The target is the SPOC domain of mouse Msx2-interacting protein: MVQLLKKYPIVWQGLLALKNDTAAVQLHFVSGNNVLAHRSLPLSEGGPPLRIAQRMRLEASQLEGVARRMTVETDYCLLLALPCGRDQEDVVSQTESLKAAFITYLQAKQAAGIINVPNPGSNQPAYVLQIFPPCEFSESHLSRLAPDLLASISNISPHLMIVIASV

The starting nanobody, numbered sequentially like the target: QLQLVESGGGLVQAGGSMRLSCAASGTDYIFSMGWHRQAPGKQRELVARIRNDFTGYDDSVKGRFTISRDNTKNTVYLQMNSLKVEDTAVYYCAAFSLIADSLMGFRKYWGQGTQVTVSS

The predicted pose of the binder on its target:
Amino acid sequence: MVQLLKKYPIVWQGLLALKNDTAAVQLHFVSGNNVLAHRSLPLSEGGPPLRIAQRMRLEASQLEGVARRMTVETDYCLLLALPCGRDQEDVVSQTESLKAAFITYLQAKQAAGIINVPNPGSNQPAYVLQIFPPCEFSESHLSRLAPDLLASISNISPHLMIVIASV
Amino acid sequence: QLQLVESGGGLVQAGGSMRLSCAASGTDYIFSMGWHRQAPGKQRELVARIRNDFTGYDDSVKGRFTISRDNTKNTVYLQMNSLKVEDTAVYYCAAFSLIADSLMGFRKYWGQGTQVTVSS
Repeated sequence: MVQLLKKYPIVWQGLLALKNDTAAVQLHFVSGNNVLAHRSLPLSEGGPPLRIAQRMRLEASQLEGVARRMTVETDYCLLLALPCGRDQEDVVSQTESLKAAFITYLQAKQAAGIINVPNPGSNQPAYVLQIFPPCEFSESHLSRLAPDLLASISNISPHLMIVIASV
Repeated sequence: QLQLVESGGGLVQAGGSMRLSCAASGTDYIFSMGWHRQAPGKQRELVARIRNDFTGYDDSVKGRFTISRDNTKNTVYLQMNSLKVEDTAVYYCAAFSLIADSLMGFRKYWGQGTQVTVSS
């Protein structure tokens, strides 16, 4: 447990939002440039949720672009999102919310969620978060990059893969 | 269970410096520690946080306060420089730990607080 958290540290906890639903998640750093996570994610706990406002279809050309960016270590930050809670019952409730409201929806749309993060004091985007449900693309990358982390949370644990990049 | 004990508070003149310490004891794995403060009649607010060697600060203290950690003692420090009367508050140490045997469960702990008073 502790060794996995040293290798894949939690860099953020908070709420994801999609439409009228929320789910509490913790974001584990997997690979790339973790400074992108610290620059793009809100500081305060209990602050505003990260709201998925757009979608990107999981089409070959889009996925190829994401994969190409991930060949340059400084250009992306890969995170694993897991449900979290204040006790075991809360973890179960948040897990069900993540599955029902986020994963099932994105899988049905064959899409990744998109969050655009602006520079402070600006309307211009500075970072993009691409939020992948379990799918061939996300599972292949996570299985290659964090097989030990995935093994520790069981094959049936709901999760999301998040890629952060500069705009 | 985790216990947090703050120390180092007191009275200081404006423009002065002070260092707060927070020692954590217990068996739980701690993945985040930080400082909050509560001024009279106000809500408790985050001042500084340290998580995995990355620090974050409220805008009101950036450049004046520095958070640091000694992992060998499970202790976090808040160095406060260029203190202002507005910094007067009870300062609380906070920590997040994982619930034993659970990767996805967490618990937040608070210290009892230490008073910092900045006089003009």

All structures and outcomes here are computed predictions, with nothing measured in a lab.

What do N52W and M104V do to the starting nanobody?

The pair is predicted to be deleterious, so the start remains the incumbent. The mutant puts a bulky indole in CDR2 and a short, branched side chain in CDR3. Neither it nor the start can be placed reliably on the target, so contacts cannot explain the result.

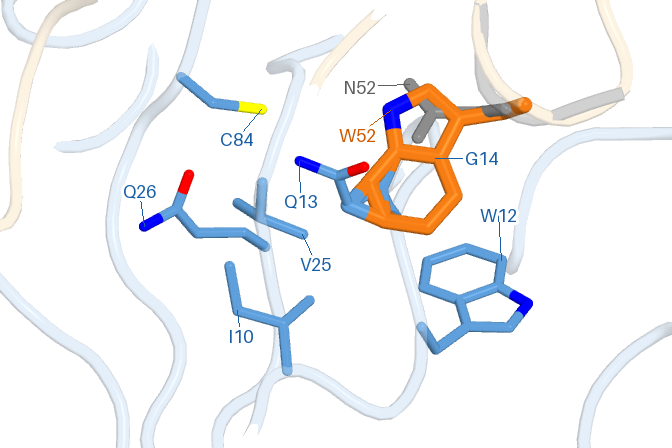
N52W near target Ile10, Trp12 and Gln13, with the old binder laid onto the new pose, the old side chain gray, the new one orange and target residues blue. Throughout, dashed lines are the polar contacts of just the one model drawn; only those that persist from model to model count as bonds in the text.

How does a mutant with R49L and R51F fare?

It is predicted to be deleterious and is set aside. Two CDR2 arginines become hydrophobic, giving up their charges and side-chain hydrogen bond donors. The binding mode is still uncertain, so what that costs at the interface is unknown.

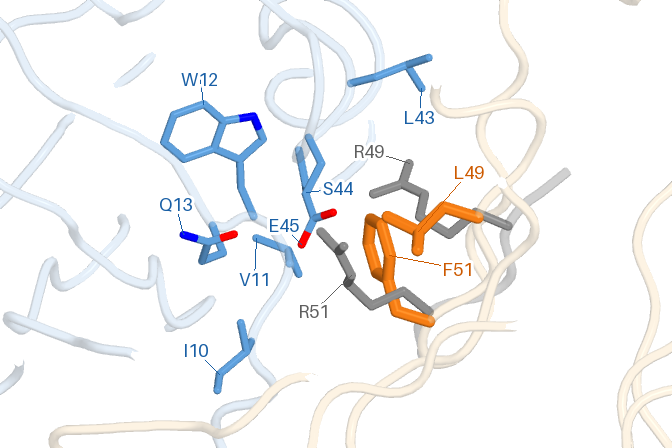
R49L and R51F near target Val11, Trp12, Leu43 and Glu45.

What about R49Y together with F54N?

The predicted effect is deleterious, and the start stays in place. CDR2 gains an aromatic ring at one position and loses one at another, again with no dependable complex to interpret.

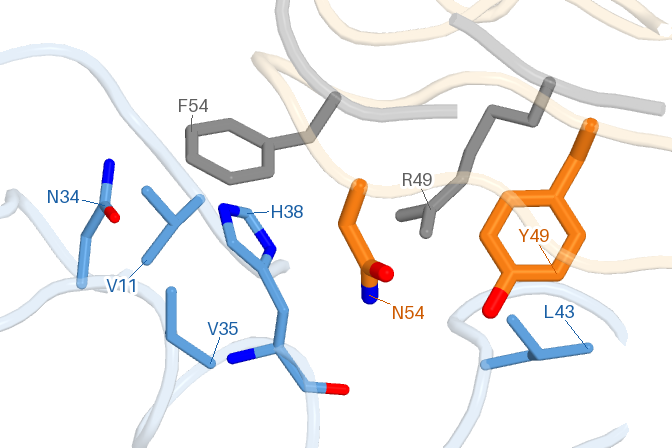
R49Y and F54N near target Asn34, Val35, His38 and Leu43.

What happens with T55A alone?

T55A is predicted to be beneficial, and this mutant becomes the incumbent. The nanobody now takes a credible position on the target, although Ala55 in CDR2 only grazes target His38. So slight a contact hardly explains the gain. Removing threonine's branched side chain may instead help the neighboring CDR2 residues settle against the target.

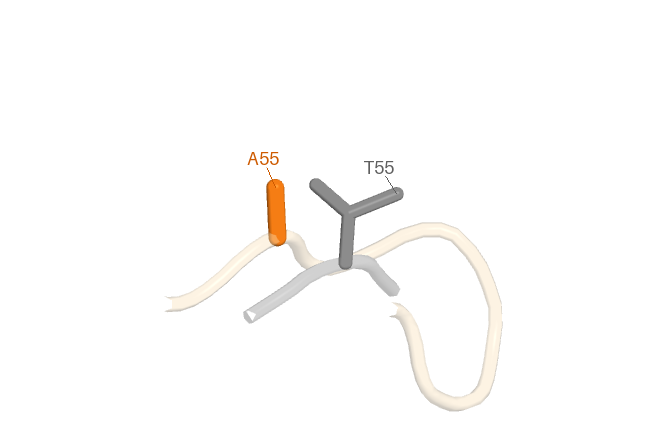
T55A, with no target residue near enough to be drawn.

With Ala55 in place, what is the effect of R51L and L103N?

Together they are predicted to be strongly deleterious, and neither is kept. In the incumbent, Arg51 of CDR2 forms a salt bridge with target Glu45 and hydrogen bonds to the backbone of target Val11 and Leu43. Leu103 of CDR3 rests against target Met1 and Leu5, while its backbone bonds to target Gln26.

The mutant can no longer be placed with confidence. Leucine cannot supply arginine's polar bonds, and asparagine is a poor match for a hydrophobic patch, so either mutation could be responsible.

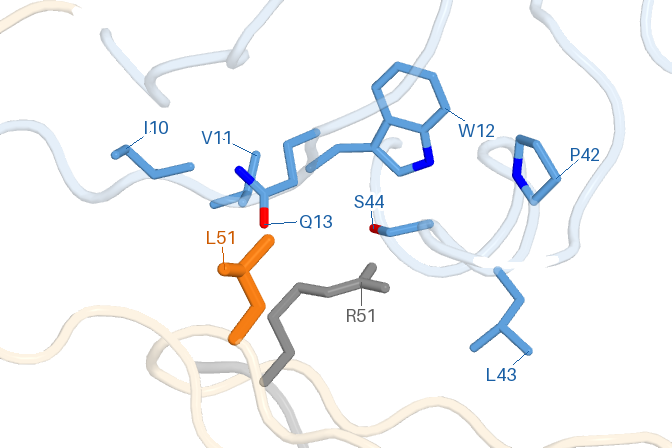
R51L near target Val11, Pro42 and Leu43.

What follows from combining A55T with F96G?

The prediction is strongly deleterious, leaving the incumbent unchanged. Glycine removes the CDR3 ring that lies against target Glu45, threonine returns beside target His38, and the binding mode becomes uncertain again. Undoing T55A probably contributes, so the cost of losing the ring cannot be judged separately.

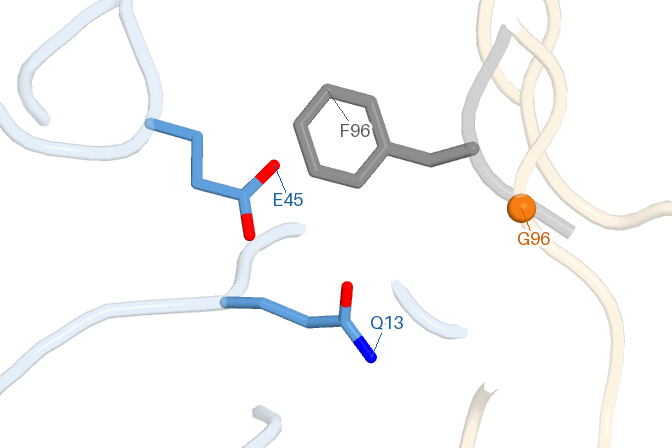
F96G near target Gln13 and Glu45.

How do F96L and G105I compare with the incumbent?

This pair is predicted to be strongly beneficial, and both mutations join T55A in the new incumbent. Leu96 lies against target Glu45 as the phenylalanine does. Further along CDR3, Gly105 only brushes target Gly85, whereas Ile105 packs against target Asp87 and Gln88. The added contact surface is a plausible source of the gain, though the two mutations are not separated here.

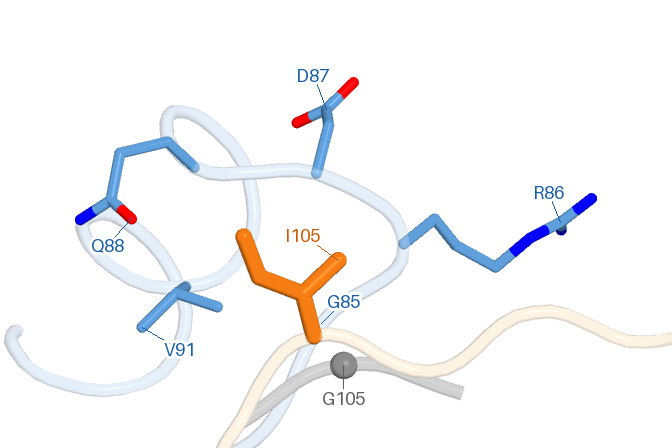
G105I near target Gly85, Asp87 and Gln88.

What do L96Y and R107Y change?

They are predicted to be beneficial, so the incumbent now carries Ala55, Tyr96, Ile105 and Tyr107. Both CDR3 positions keep their partners: Tyr96 sits against target Glu45, and Tyr107, like the arginine it replaces, only skims target Arg86. In CDR2, Arg51 gains packing with target Trp12, and Asn52 trades a hydrogen bond to the backbone of target Ile10 for packing with target Pro9 and Val11.

Removing a positive charge near target Arg86 may help, as may the altered fit of CDR2. Neither mutation can take the credit alone.

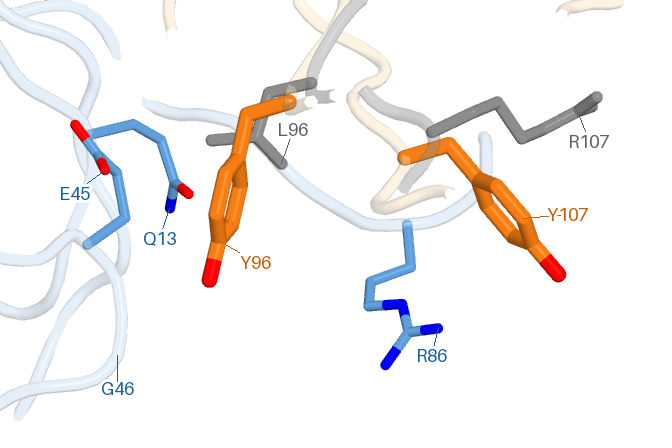
L96Y and R107Y near target Glu45, Gly46 and Arg86.

How does the design respond to Y96H?

The mutation is predicted to be strongly deleterious, and Tyr96 stays. Histidine still contacts target Glu45, so the local packing does not explain the drop. Elsewhere, binder Arg51 loses its contact with target Trp12 and its bond to the backbone of target Pro42. Binder Asn52 leaves target Pro9 and regains its bond to target Ile10. Tyrosine's larger ring may therefore help hold the nanobody in an orientation that suits CDR2.

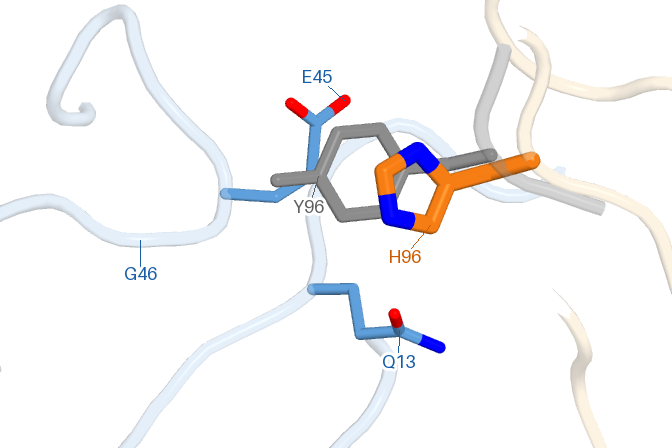
Y96H near target Gln13, Glu45 and Gly46.

What does I105V do?

It is predicted to be neutral, and the incumbent keeps Ile105. Valine, one carbon shorter, still meets target Asp87 but no longer reaches Gln88. Meanwhile binder Ser32 gains packing with target Glu45, and binder Tyr96 gains a hydrogen bond to that residue's backbone. The Gln88 contact seems either dispensable or offset by these gains.

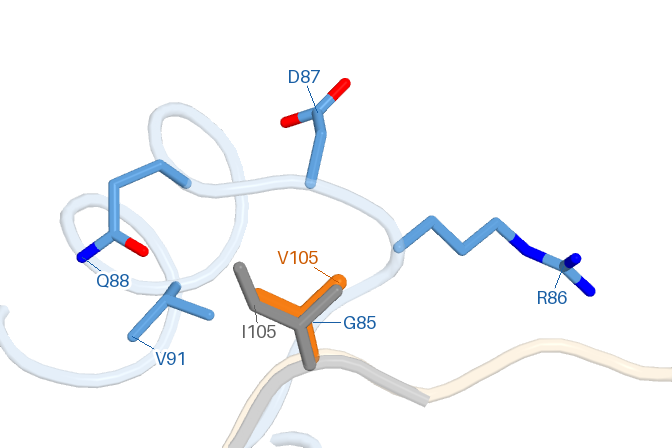
I105V near target Arg86, Asp87 and Gln88.

Where do R51W and N52S leave the design?

A strongly deleterious effect is predicted, so the incumbent stands. Trp51 spreads over target Ile10, Val11, Trp12 and Gln13, but lacks arginine's salt bridge to target Glu45 and its bonds to the backbone of Val11, Pro42 and Leu43. Ser52 keeps the contact with target Pro9 and loses Val11.

Nearby contacts also rearrange: binder His36 replaces Ser32 in bonding to target Glu45, and binder Arg49 moves its bond from target Leu43 to Ser44. Broad aromatic packing appears to be a poor substitute for the arginine's polar network, although N52S may share the blame.

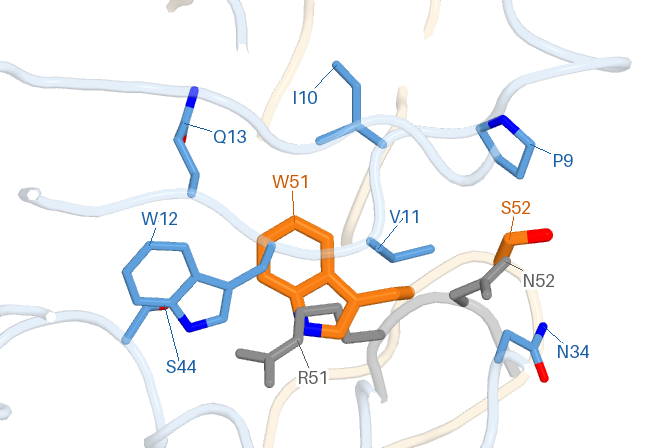
R51W and N52S near target Pro9, Ile10, Val11, Trp12 and Gln13.

What is the outcome of A55T with M104F?

This mutant is predicted to be strongly deleterious and is not carried forward. Met104 in CDR3 nestles against target Pro83, Val91 and Ile156. Phenylalanine contacts Leu82 and Val91 instead, while preserving the backbone hydrogen bond with target Gly85.

Thr55, like alanine, makes only glancing contact with target His38. Yet binder Arg51 loses its bond to target Pro42, and binder Asn52 loses its packing with target Pro9 and Val11. Given the earlier benefit of T55A, threonine is a reasonable suspect, but this pair cannot settle the matter.

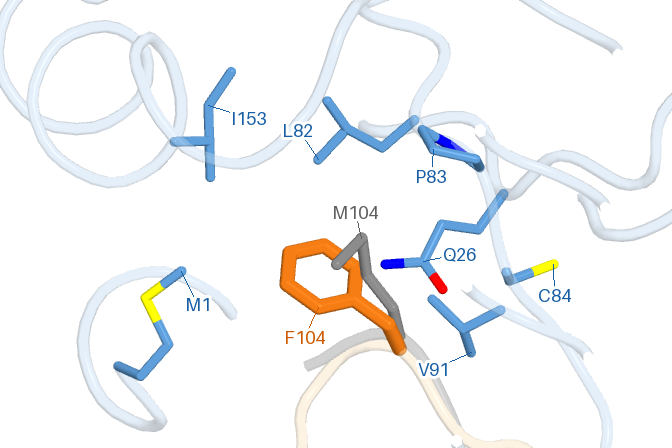
M104F near target Leu82, Pro83 and Val91.

And what if M104F is paired with I105V?

The combination is predicted to be neutral, so the incumbent is retained. Phe104 again contacts target Leu82 and Val91 and keeps the backbone bond with Gly85, while Val105 lies against target Arg86 and Asp87 rather than Asp87 and Gln88. Since I105V alone is also neutral, phenylalanine appears to be tolerated at 104. That points to A55T as the likelier cause of the previous mutant's decline.

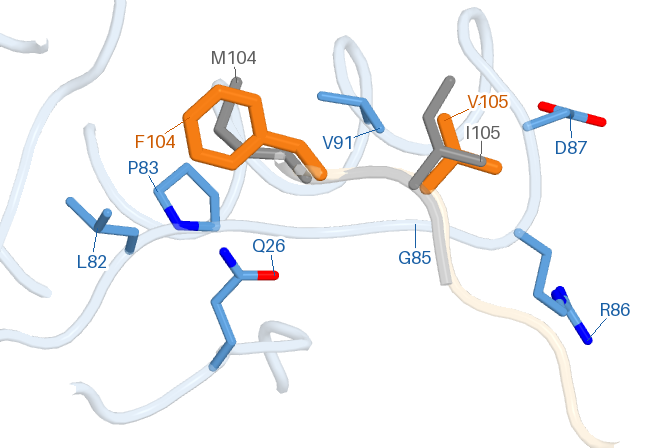
M104F and I105V near target Leu82, Gly85, Asp87 and Val91.

How does R51N fare on its own?

R51N is predicted to be strongly deleterious, and arginine is kept. Asparagine scarcely reaches target Val11 and Ser44, giving up the salt bridge, the backbone hydrogen bonds and the packing with target Trp12. Binder Ser32 also loses its bond to target Glu45, and framework Leu46 comes away from target Leu43 and Ser44. New bonds from binder Arg49 to the target backbone do not make up the difference. Polarity alone seems insufficient here, and arginine's reach and charge probably both matter.

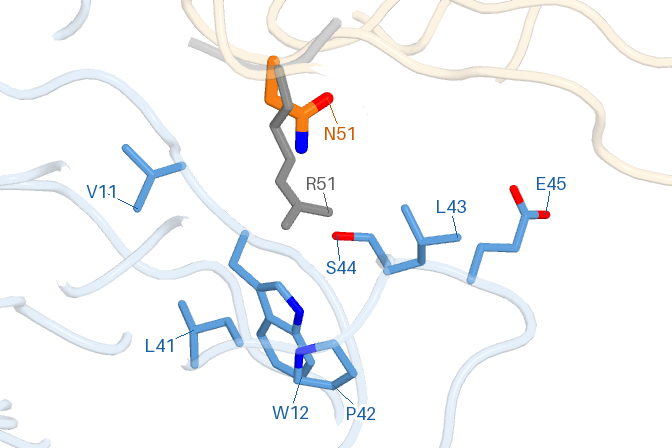
R51N near target Val11, Trp12, Pro42, Leu43 and Glu45.

Which design comes out best overall?

The nanobody carrying T55A, F96Y, G105I and R107Y ranks far above the start and has a confidently predicted interface: QLQLVESGGGLVQAGGSMRLSCAASGTDYIFSMGWHRQAPGKQRELVARIRNDFAGYDDSVKGRFTISRDNTKNTVYLQMNSLKVEDTAVYYCAAYSLIADSLMIFYKYWGQGTQVTVSS

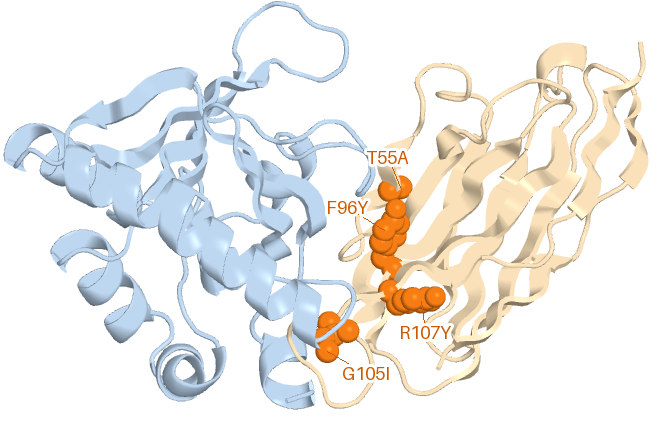
The final complex, with the target pale blue, the binder pale orange and the side chains that differ from the start as orange spheres.

What, then, does this target want from a binder?

In CDR2, the predictions favor arginine at 51, long enough to pair with target Glu45 while bonding to the nearby backbone. Binder Ser32, Leu46 and Arg49 engage the same target loop, and Phe54 covers the helix bearing target Asn34, Val35 and His38. Alanine is preferred to threonine at 55 despite making little contact.

In CDR3, they favor tyrosine at 96 against target Glu45, adopted together with Tyr107, and a hydrophobic stretch from 103 to 106. Binder Leu103 meets target Met1, Leu5 and Leu82, while the backbones of Met104 and Phe106 bond to target Gly85. Isoleucine or valine serves at 105, and phenylalanine appears acceptable at 104.

The clearest things to avoid are asparagine at 51, threonine at 55 and histidine at 96. Hydrophobic replacements for Arg51 are also disfavored in every combination tried.